Engineer: How does a binder grip a surface where charged lysines and an arginine lie beside greasy side chains and a strand's backbone? That is the problem at this site on an Aquimarina glycosyltransferase, possibly one domain of the enzyme.

The target is: MKTGIIIPCNNKDKSFDITVFLNFIQKENDFHLCFVNDGSKNKSIDKLENIQSSYPHKTSIINIKKNSAKAAAVRAGAKYLQNRNDIRLVELPL

The starting nanobody, numbered sequentially, is: QVQLVESGGGSVQAGGSLRLSCAASGSTFDINLMAWFRQAPGKGREGVAVIADGRTLTDAVKGRFTISQDNAKNTLYLQMNSLKPEDTAMYYCAAADYYFSGGNPYPLEQYDYWGQGTQVTVSS

Predicted complex (target, then binder):
């Protein structure tokens, strides 16, 4: 059983650094990262897809409609993680 | 909770047209994917057309069917032209809270909400 973490991806957050999550997930087996893409153009999207290909059992990318608020991203991530059979606990983003 | 109700089905001669409607009610603000599916007698349920963000994601039935939506009325449409007897099926509206990239018209498991269906019968 894993802890799920919801990570909203939005283009306005210039401090969003995908390598922080990559370093984390390389070392951890008890976590599943759910990235929520809201249709924003974000140069990190290609990197997210590469991470998902490298760690498919620890990461997911889901999509919601463009210009959604952070709260909508958190709700969608929570719904996705609740539907998984291997998630015991869901944590909100910082 | 989201409720989906289809309408507009019926009997029509081959070559005719029908427009199906799907009214969505409840917590519709969080719907991020909508689709039409159909199931012919003795067959599995198959995808017909998918729409997200007002953009059609699949070209089902070789340009004869067009999916659209009216967000002001929370209504999904399927315009069906040049109908053939093989289009005879129960047609279902479906919606999802999120979706994965790729997968057009996304697998049945992707969809969280389903309507009861509306019958379309096309006679020779």
């Amino acid at each position: 059983m894993k802890t799920g973490i919801i990570i909203p991806c939005n283009n306005k957050d210039k401090s969003f650094d995908i390598t922080v999550f990559l370093n984390f997930i390389q070392k951890e087996n008890d976590f599943h990262l759910c990235f929520v893409n809201d249709g924003s153009k974000n140069k990190s999207i290609d990197k997210l897809e590469n991470i998902q290909s490298s760690y498919p059992h620890k990461t997911s990318i889901i999509n919601i409609k463009k210009n959604s608020a952070k709260a909508a991203a958190v709700r969608a991530g929570a719904k996705y993680l609740q539907n998984r059979n291997d998630i015991r606990l869901v944590e909100l983003p910082l | 909770q989201v409720q989906l109700v289809e309408s507009g089905g019926g009997s029509v001669q081959a070559g005719g047209s029908l427009r199906l409607s799907c009214a969505a009610s409840g917590s519709t603000f969080d719907i991020n994917l909508m689709a039409w599916f159909r199931q012919a007698p003795g067959k599995g349920r198959e995808g017909v057309a998918v729409i997200a963000d007002g953009r059609t994601l699949t070209d089902a039935v070789k340009g004869r069917f067009t999916i659209s939506q009216d967000n002001a009325k929370n209504t999904l449409y399927l315009q069906m032209n040049s109908l053939k007897p093989e289009d005879t099926a129960m047609y279902y509206c479906a919606a999802a809270d999120y979706y994965f990239s790729g997968g057009n018209p996304y697998p049945l498991e992707q969809y969280d909400y389903w309507g009861q269906g509306t019958q379309v019968t096309v006679s020779s």

Analyst: Every structure here is computed, and every binding verdict is a prediction rather than a measurement. The site spans the target's Ile61 to Asn63 strand, a loop carrying Ile64 and Lys65, and a helix bearing Arg75, Lys79, Tyr80 and Asn83. The binder's CDR1 and CDR2 meet the loop, CDR3 bridges strand and helix, and its Asp30 and Asp97 pair with helix charges. Each mutant is compared with the template, the best design so far.

Engineer: Does D112R undermine what the template does well?

Analyst: Yes, predicted binding weakens. In CDR3, Asp112 only grazes the target's Asn83. Arginine reaches the target's Lys79, but brings like charges together, and the binder's Asp30 loses its salt bridge to that lysine. Repulsion is a plausible cause.

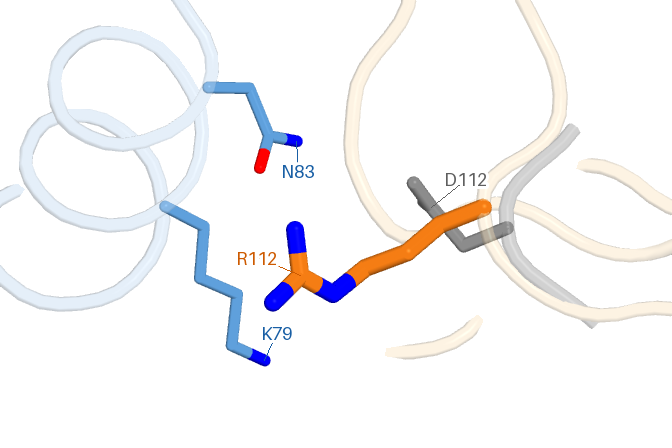
D112R near the target's Lys79 and Asn83, with the old side chain gray, the new one orange and target residues blue. The close-ups each come from a single predicted structure, whose polar contacts are dashed; the discussion ignores those that don't recur across predictions.

Engineer: Does T28R reduce binding?

Analyst: Yes, in the prediction it does. Thr28 in CDR1 has no lasting contact, whereas arginine lands near the target's Arg75. The binder's Phe29 backbone bond to Lys65 and Asp30 bridge to Lys79 disappear. Added positive charge again seems ill suited.

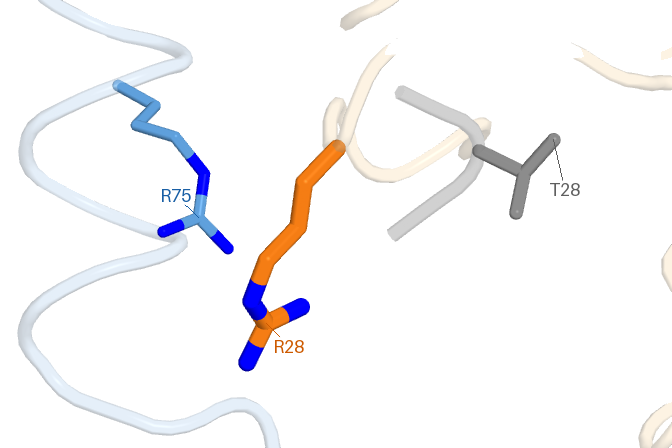
T28R near the target's Arg75, with the old binder laid onto the new pose.

Engineer: Does D30H/Y98W/Y99S/S101W tend to improve or spoil binding?

Analyst: It is predicted to spoil it badly, with no reliable placement. It removes Asp30's salt bridges and alters CDR3 where Tyr98 rests against the target's Ile62, Lys79 and Tyr80, and where Tyr99 and Ser101 hydrogen-bond to Asn63. No single replacement can be blamed.

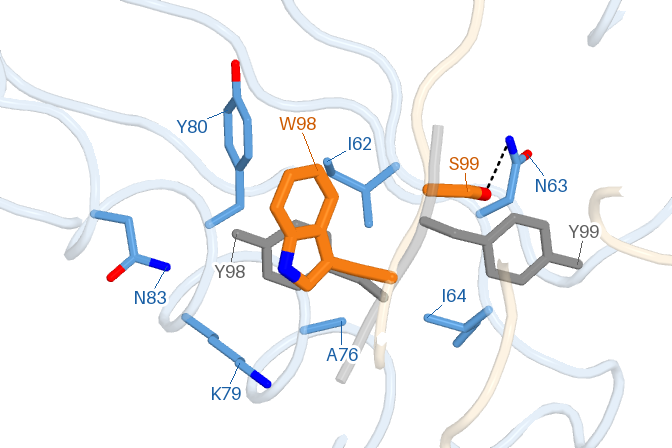
Y98W and Y99S amid the target's Ile62, Asn63, Lys79 and Tyr80.

Engineer: Would F100Y be a stronger or weaker candidate?

Analyst: Far weaker, the prediction suggests. The binder's Phe100 nestles against the target's Ile62 and Tyr80, and with tyrosine the binding mode becomes uncertain. Only a hydroxyl is added, so this greasy patch may tolerate neither the polarity nor the length.

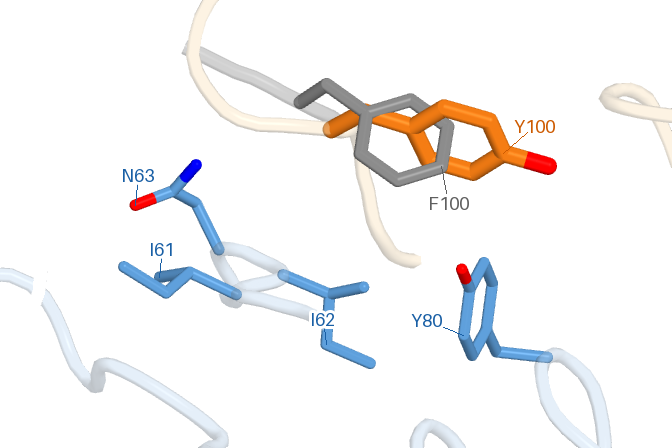
F100Y beside the target's Ile62 and Tyr80.

Engineer: Would swapping the template for N32V improve our hit?

Analyst: Yes, a predicted improvement. Asn32 in CDR1 lies against the target's Ile64 and Lys65 and hydrogen-bonds to the Lys65 backbone. Valine keeps the packing without the bond, while the binder's Asp30 releases Lys79 and Asp53 loses its bond to Lys66. A small nonpolar group may suit Ile64 in this pose, though the contacts show mostly losses. N32V enters the template.

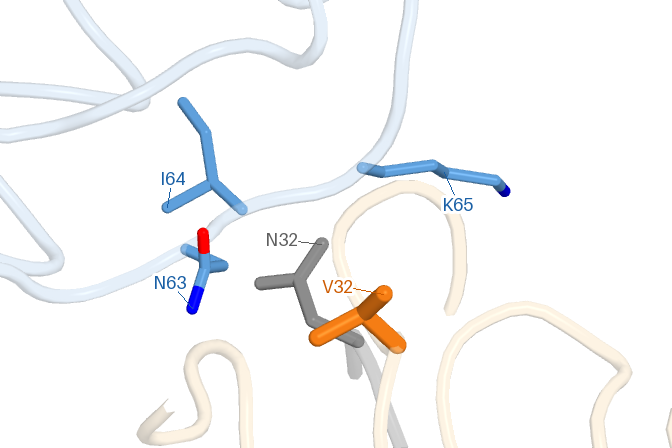
N32V beside the target's Asn63, Ile64 and Lys65.

Engineer: How does T28N/F29A/D97M/D112A change affinity?

Analyst: It probably raises it, by the computation. Both aspartates surrender salt bridges that they make to the target's Lys79 in this template. Met97 brushes Ala72, Ala29 gives up Phe29's backbone bond to Lys65, and Asn28 and Ala112 make no stable contact. Elsewhere, the binder's Ser101 gains a backbone pairing with the target's Ile61 and Tyr98 moves from Tyr80 toward Ala73, while Asp30 lets go of Arg75. Credit cannot be divided, and all these replacements carry forward.

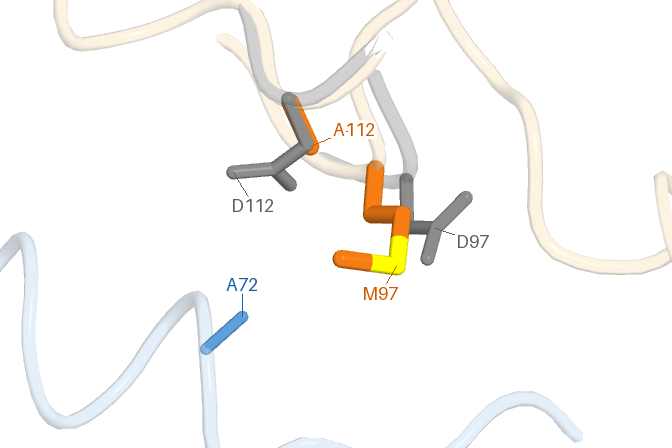
D97M and D112A with the target's Ala72, the old binder laid onto the new pose.

Engineer: Does Y98H/Y99F/F100L/S101A undermine the template's strengths?

Analyst: Yes, severely in the prediction, which finds no trustworthy pose. This CDR3 stretch holds the target's Ile61 to Asn63 strand and touches the helix. Smaller side chains at 98 and 100 may leave gaps, and alanine cannot make Ser101's side-chain bond to Asn63.

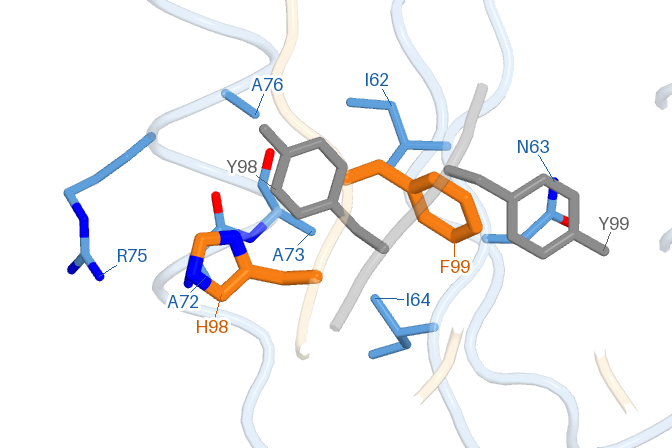
Y99F and Y98H near the target's Ile62, Asn63 and Ala76, with the mutant laid onto the earlier pose.

Engineer: Does D53Y/M97F/Y98R/S101D reduce binding?

Analyst: Yes, predicted binding falls sharply and the placement is unresolved. Asp53 in CDR2 can no longer pair with the target's Lys65, and a charged arginine replaces the ring lying on Ile62, Ala73 and Ala76. Either could hurt, as could the other replacements.

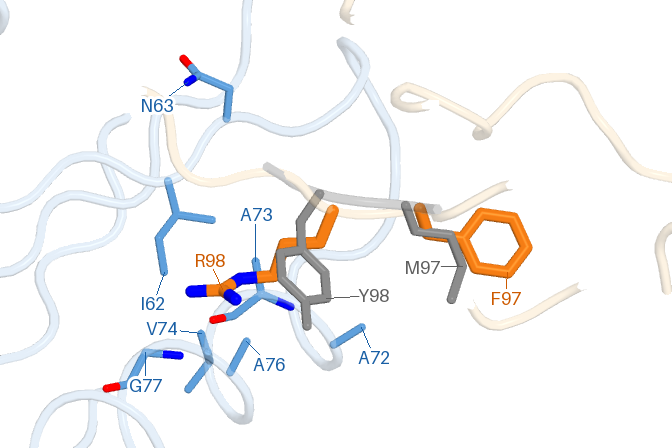
Y98R and M97F near the target's Ile62, Ala72 and Ala76, with the mutant laid onto the earlier pose.

Engineer: Does V32N tend to improve or spoil binding?

Analyst: It tends to spoil it in the model. Like valine, asparagine touches the target's Ile64 and Lys65, and it adds a hydrogen bond to the Asn63 backbone. The binder's Tyr98 loses Ala73, however. An extra bond may not repay the cost of stripping water from an amide.

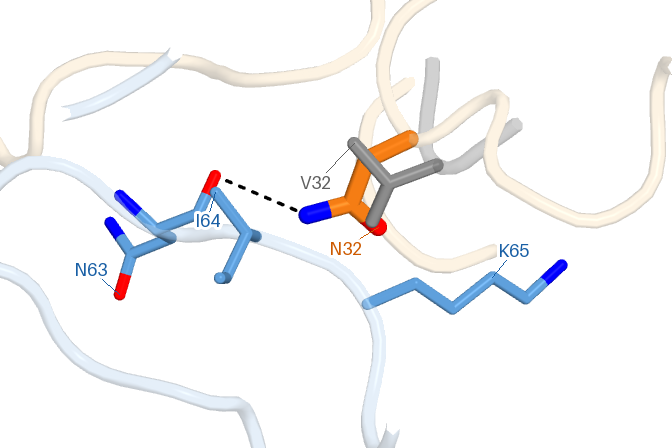
V32N beside the target's Asn63, Ile64 and Lys65.

Engineer: Would V32N/T58A/S101E be stronger or weaker?

Analyst: Stronger, it seems from the prediction. The pose shifts, and Asn32 now bonds to the target's Lys65 backbone while touching Ile64. The binder's Asp30 regains Arg75, and Asn28 gains a backbone bond to Lys65. Glu101 only skims Asn63, giving up serine's strand bonds, and position 58 in CDR2 stays without steady contact. Since V32N alone is unfavorable, the gain seems to need one or both companions. This becomes the template.

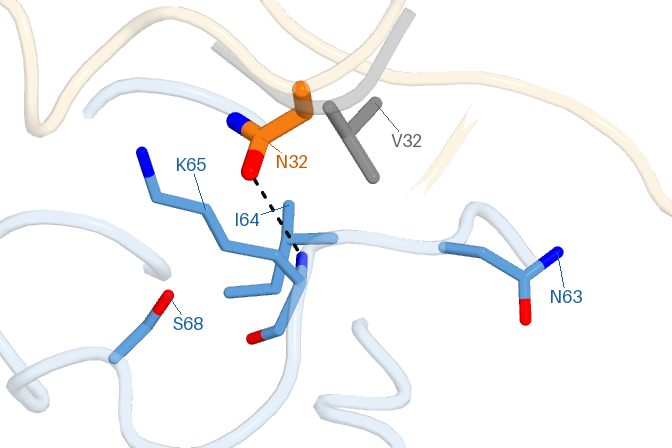
V32N near the target's Ile64 and Lys65, with the old binder laid onto the new pose.

Engineer: Would switching to D30W improve our hit?

Analyst: No, it is a large predicted setback, with no dependable pose. The binder's Asp30 rests on the target's Arg75 and forms a salt bridge. Tryptophan removes the charge and adds bulk. An earlier template improves without that bridge, so size may matter too.

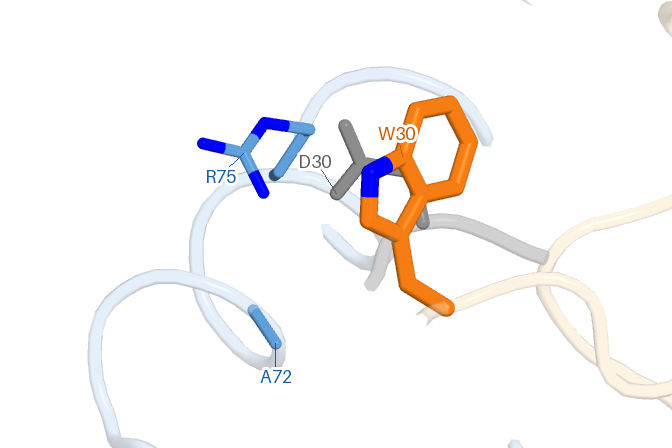
D30W beside the target's Ala72 and Arg75.

Engineer: How does I31D/D53S/Y99S/F100N change affinity?

Analyst: It probably lowers it greatly, as modelled. In a shifted pose, Asp31 takes over the target's Arg75 from Asp30, and Ser53 loses the packing on Lys65. Ser99 keeps its backbone pairing with Asn63 but not the ring's packing, while Asn100 scarcely reaches Ile62 and Tyr80. A relocated salt bridge apparently cannot offset these losses.

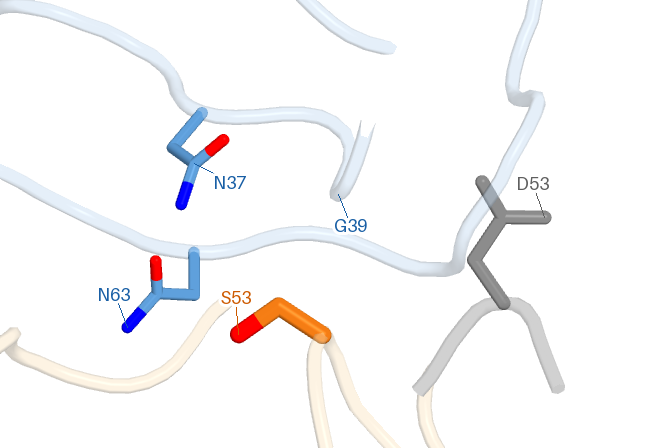
D53S near the target's Asn37, Gly39 and Asn63, with the old binder laid onto the new pose.

Engineer: Does A29F/N32L/M97N undermine the template?

Analyst: Yes, heavily in the prediction, and no pose is convincing. In the template, Met97 lies along the target's Arg75, Ala76 and Lys79, a surface that short, polar asparagine may cover poorly. Leucine cannot make Asn32's bond to Lys65, and phenylalanine enlarges a position with only glancing contacts. Their effects are inseparable.

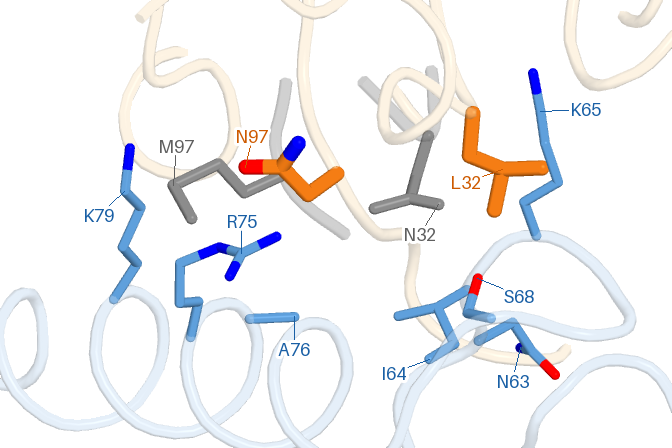
M97N and N32L near the target's Ile64, Lys65, Ala76 and Lys79.

Engineer: Does D30T/N32Y/Y99F/F100N reduce binding?

Analyst: Yes, by a wide predicted margin. Thr30 loses the bridge to the target's Arg75, and Tyr32 touches Asn63 and Ile64 without bonding to Lys65. Phe99 retains only the backbone pairing with Asn63, and Asn100 keeps Tyr80 but loses Ile62. New strand bonds from the binder's Glu101 do not rescue it.

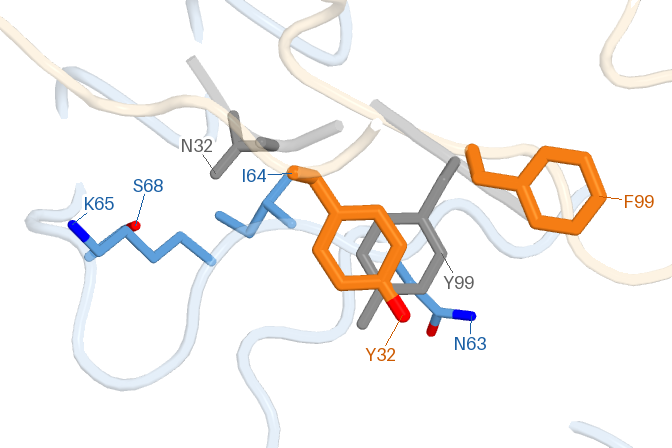
N32Y and Y99F near the target's Asn63, Ile64 and Lys65.

Engineer: Does D30E/N32L/M97I tend to improve or spoil binding?

Analyst: It tends to spoil it, computationally. Glu30 keeps the bridge to the target's Arg75 but not the packing, and Ile97 reaches only Ala76 and Lys79. Leu32 rests on Ile64 and Lys65 without a hydrogen bond. Preserving charge and greasiness seems insufficient when shapes change.

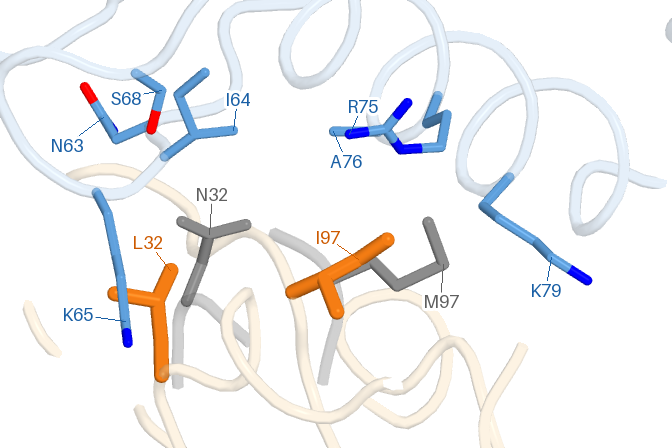
M97I and N32L near the target's Ile64, Lys65, Arg75 and Lys79.

Engineer: Would M97D be a stronger or weaker candidate?

Analyst: Weaker, the model suggests. Aspartate forms a salt bridge with the target's Lys79 but loses methionine's contact with Arg75 and Ala76, and the binder's backbone bonds to Lys65 rearrange. This isolates position 97: covering alanine and the hydrocarbon stems of basic residues appears worth more than pairing with a charged tip.

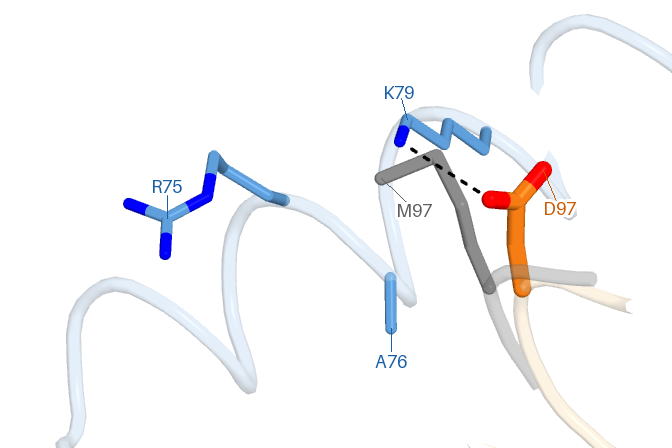
M97D beside the target's Arg75, Ala76 and Lys79.

Engineer: Would adopting A29I/M97I/F100Y improve our hit?

Analyst: No, a major setback is predicted. Ile29 just grazes the target's Arg75, Ile97 no longer covers it, and the binder's Tyr98 loses its bond to Asn83. Tyr100 still sits on Ile62 and Tyr80. The contacts hardly explain so large a drop, although it agrees with F100Y alone.

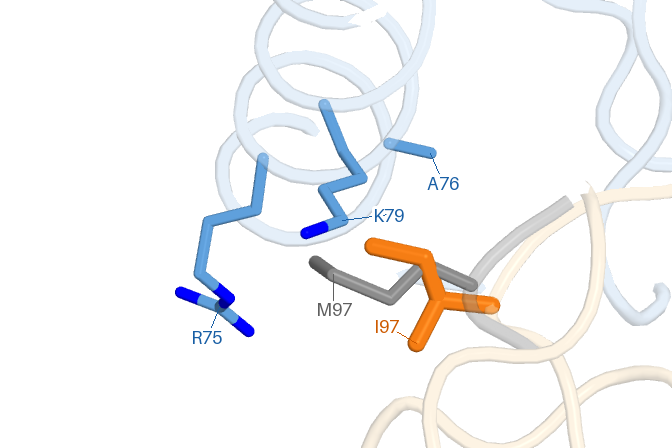
M97I beside the target's Arg75, Ala76 and Lys79.

Engineer: How does Y98H/Y99R/F100I change affinity?

Analyst: Computed affinity probably falls steeply, with no credible placement. The template's aromatic run covers the target's Ile62 to Ile64, Lys79 and Tyr80. Histidine and isoleucine offer less surface, and arginine adds positive charge at an already basic site, though the cause cannot be singled out.

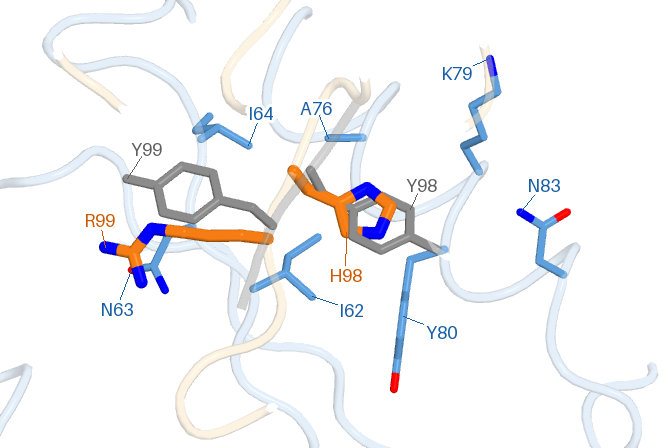
Y98H and Y99R amid the target's Ile62, Asn63, Tyr80 and Asn83.

Engineer: Which design comes out best?

Analyst: The template carrying T28N/F29A/T58A/D97M/S101E/D112A, with Asn32 restored. Its modelled interface is confident, and its predicted binding is far better than the start's.

Its sequence is: QVQLVESGGGSVQAGGSLRLSCAASGSNADINLMAWFRQAPGKGREGVAVIADGRTLADAVKGRFTISQDNAKNTLYLQMNSLKPEDTAMYYCAAAMYYFEGGNPYPLEQYAYWGQGTQVTVSS

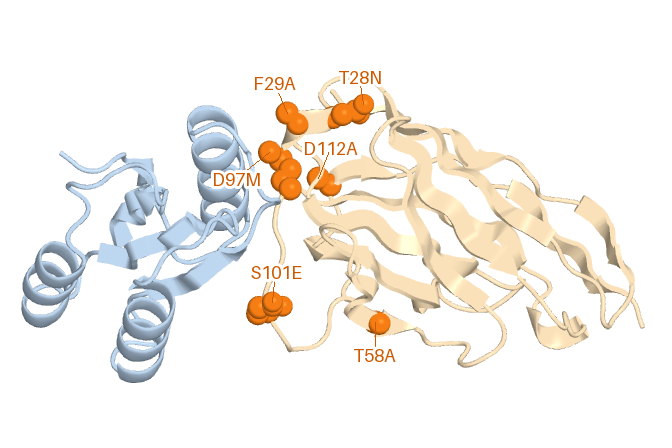
The whole final complex, target pale blue and binder pale orange, with side chains that differ from the start as orange spheres.

Engineer: So what does this target want from a binder?

Analyst: The predictions favor an aromatic CDR3 core: Tyr98 against the target's Ile62, Lys79 and Tyr80 and bonded to Asn83, Tyr99 pairing backbones with Asn63, and Phe100 on Ile62 and Tyr80. Of these, only position 100 is tested alone. They also favor long, nonpolar methionine at 97 along the helix, and compact aspartate at 30 facing Arg75. The binder's Asn28 and Ile31 hold the target's Lys65 through backbone bonds, with Asp53 alongside. Position 32 suits valine or asparagine, depending on the rest of the design.

They disfavor arginine at 28 or 112, tryptophan at 30, a hydroxyl on the ring at 100, wholesale replacement of the aromatic core, and trading broad packing at 97 for a salt bridge.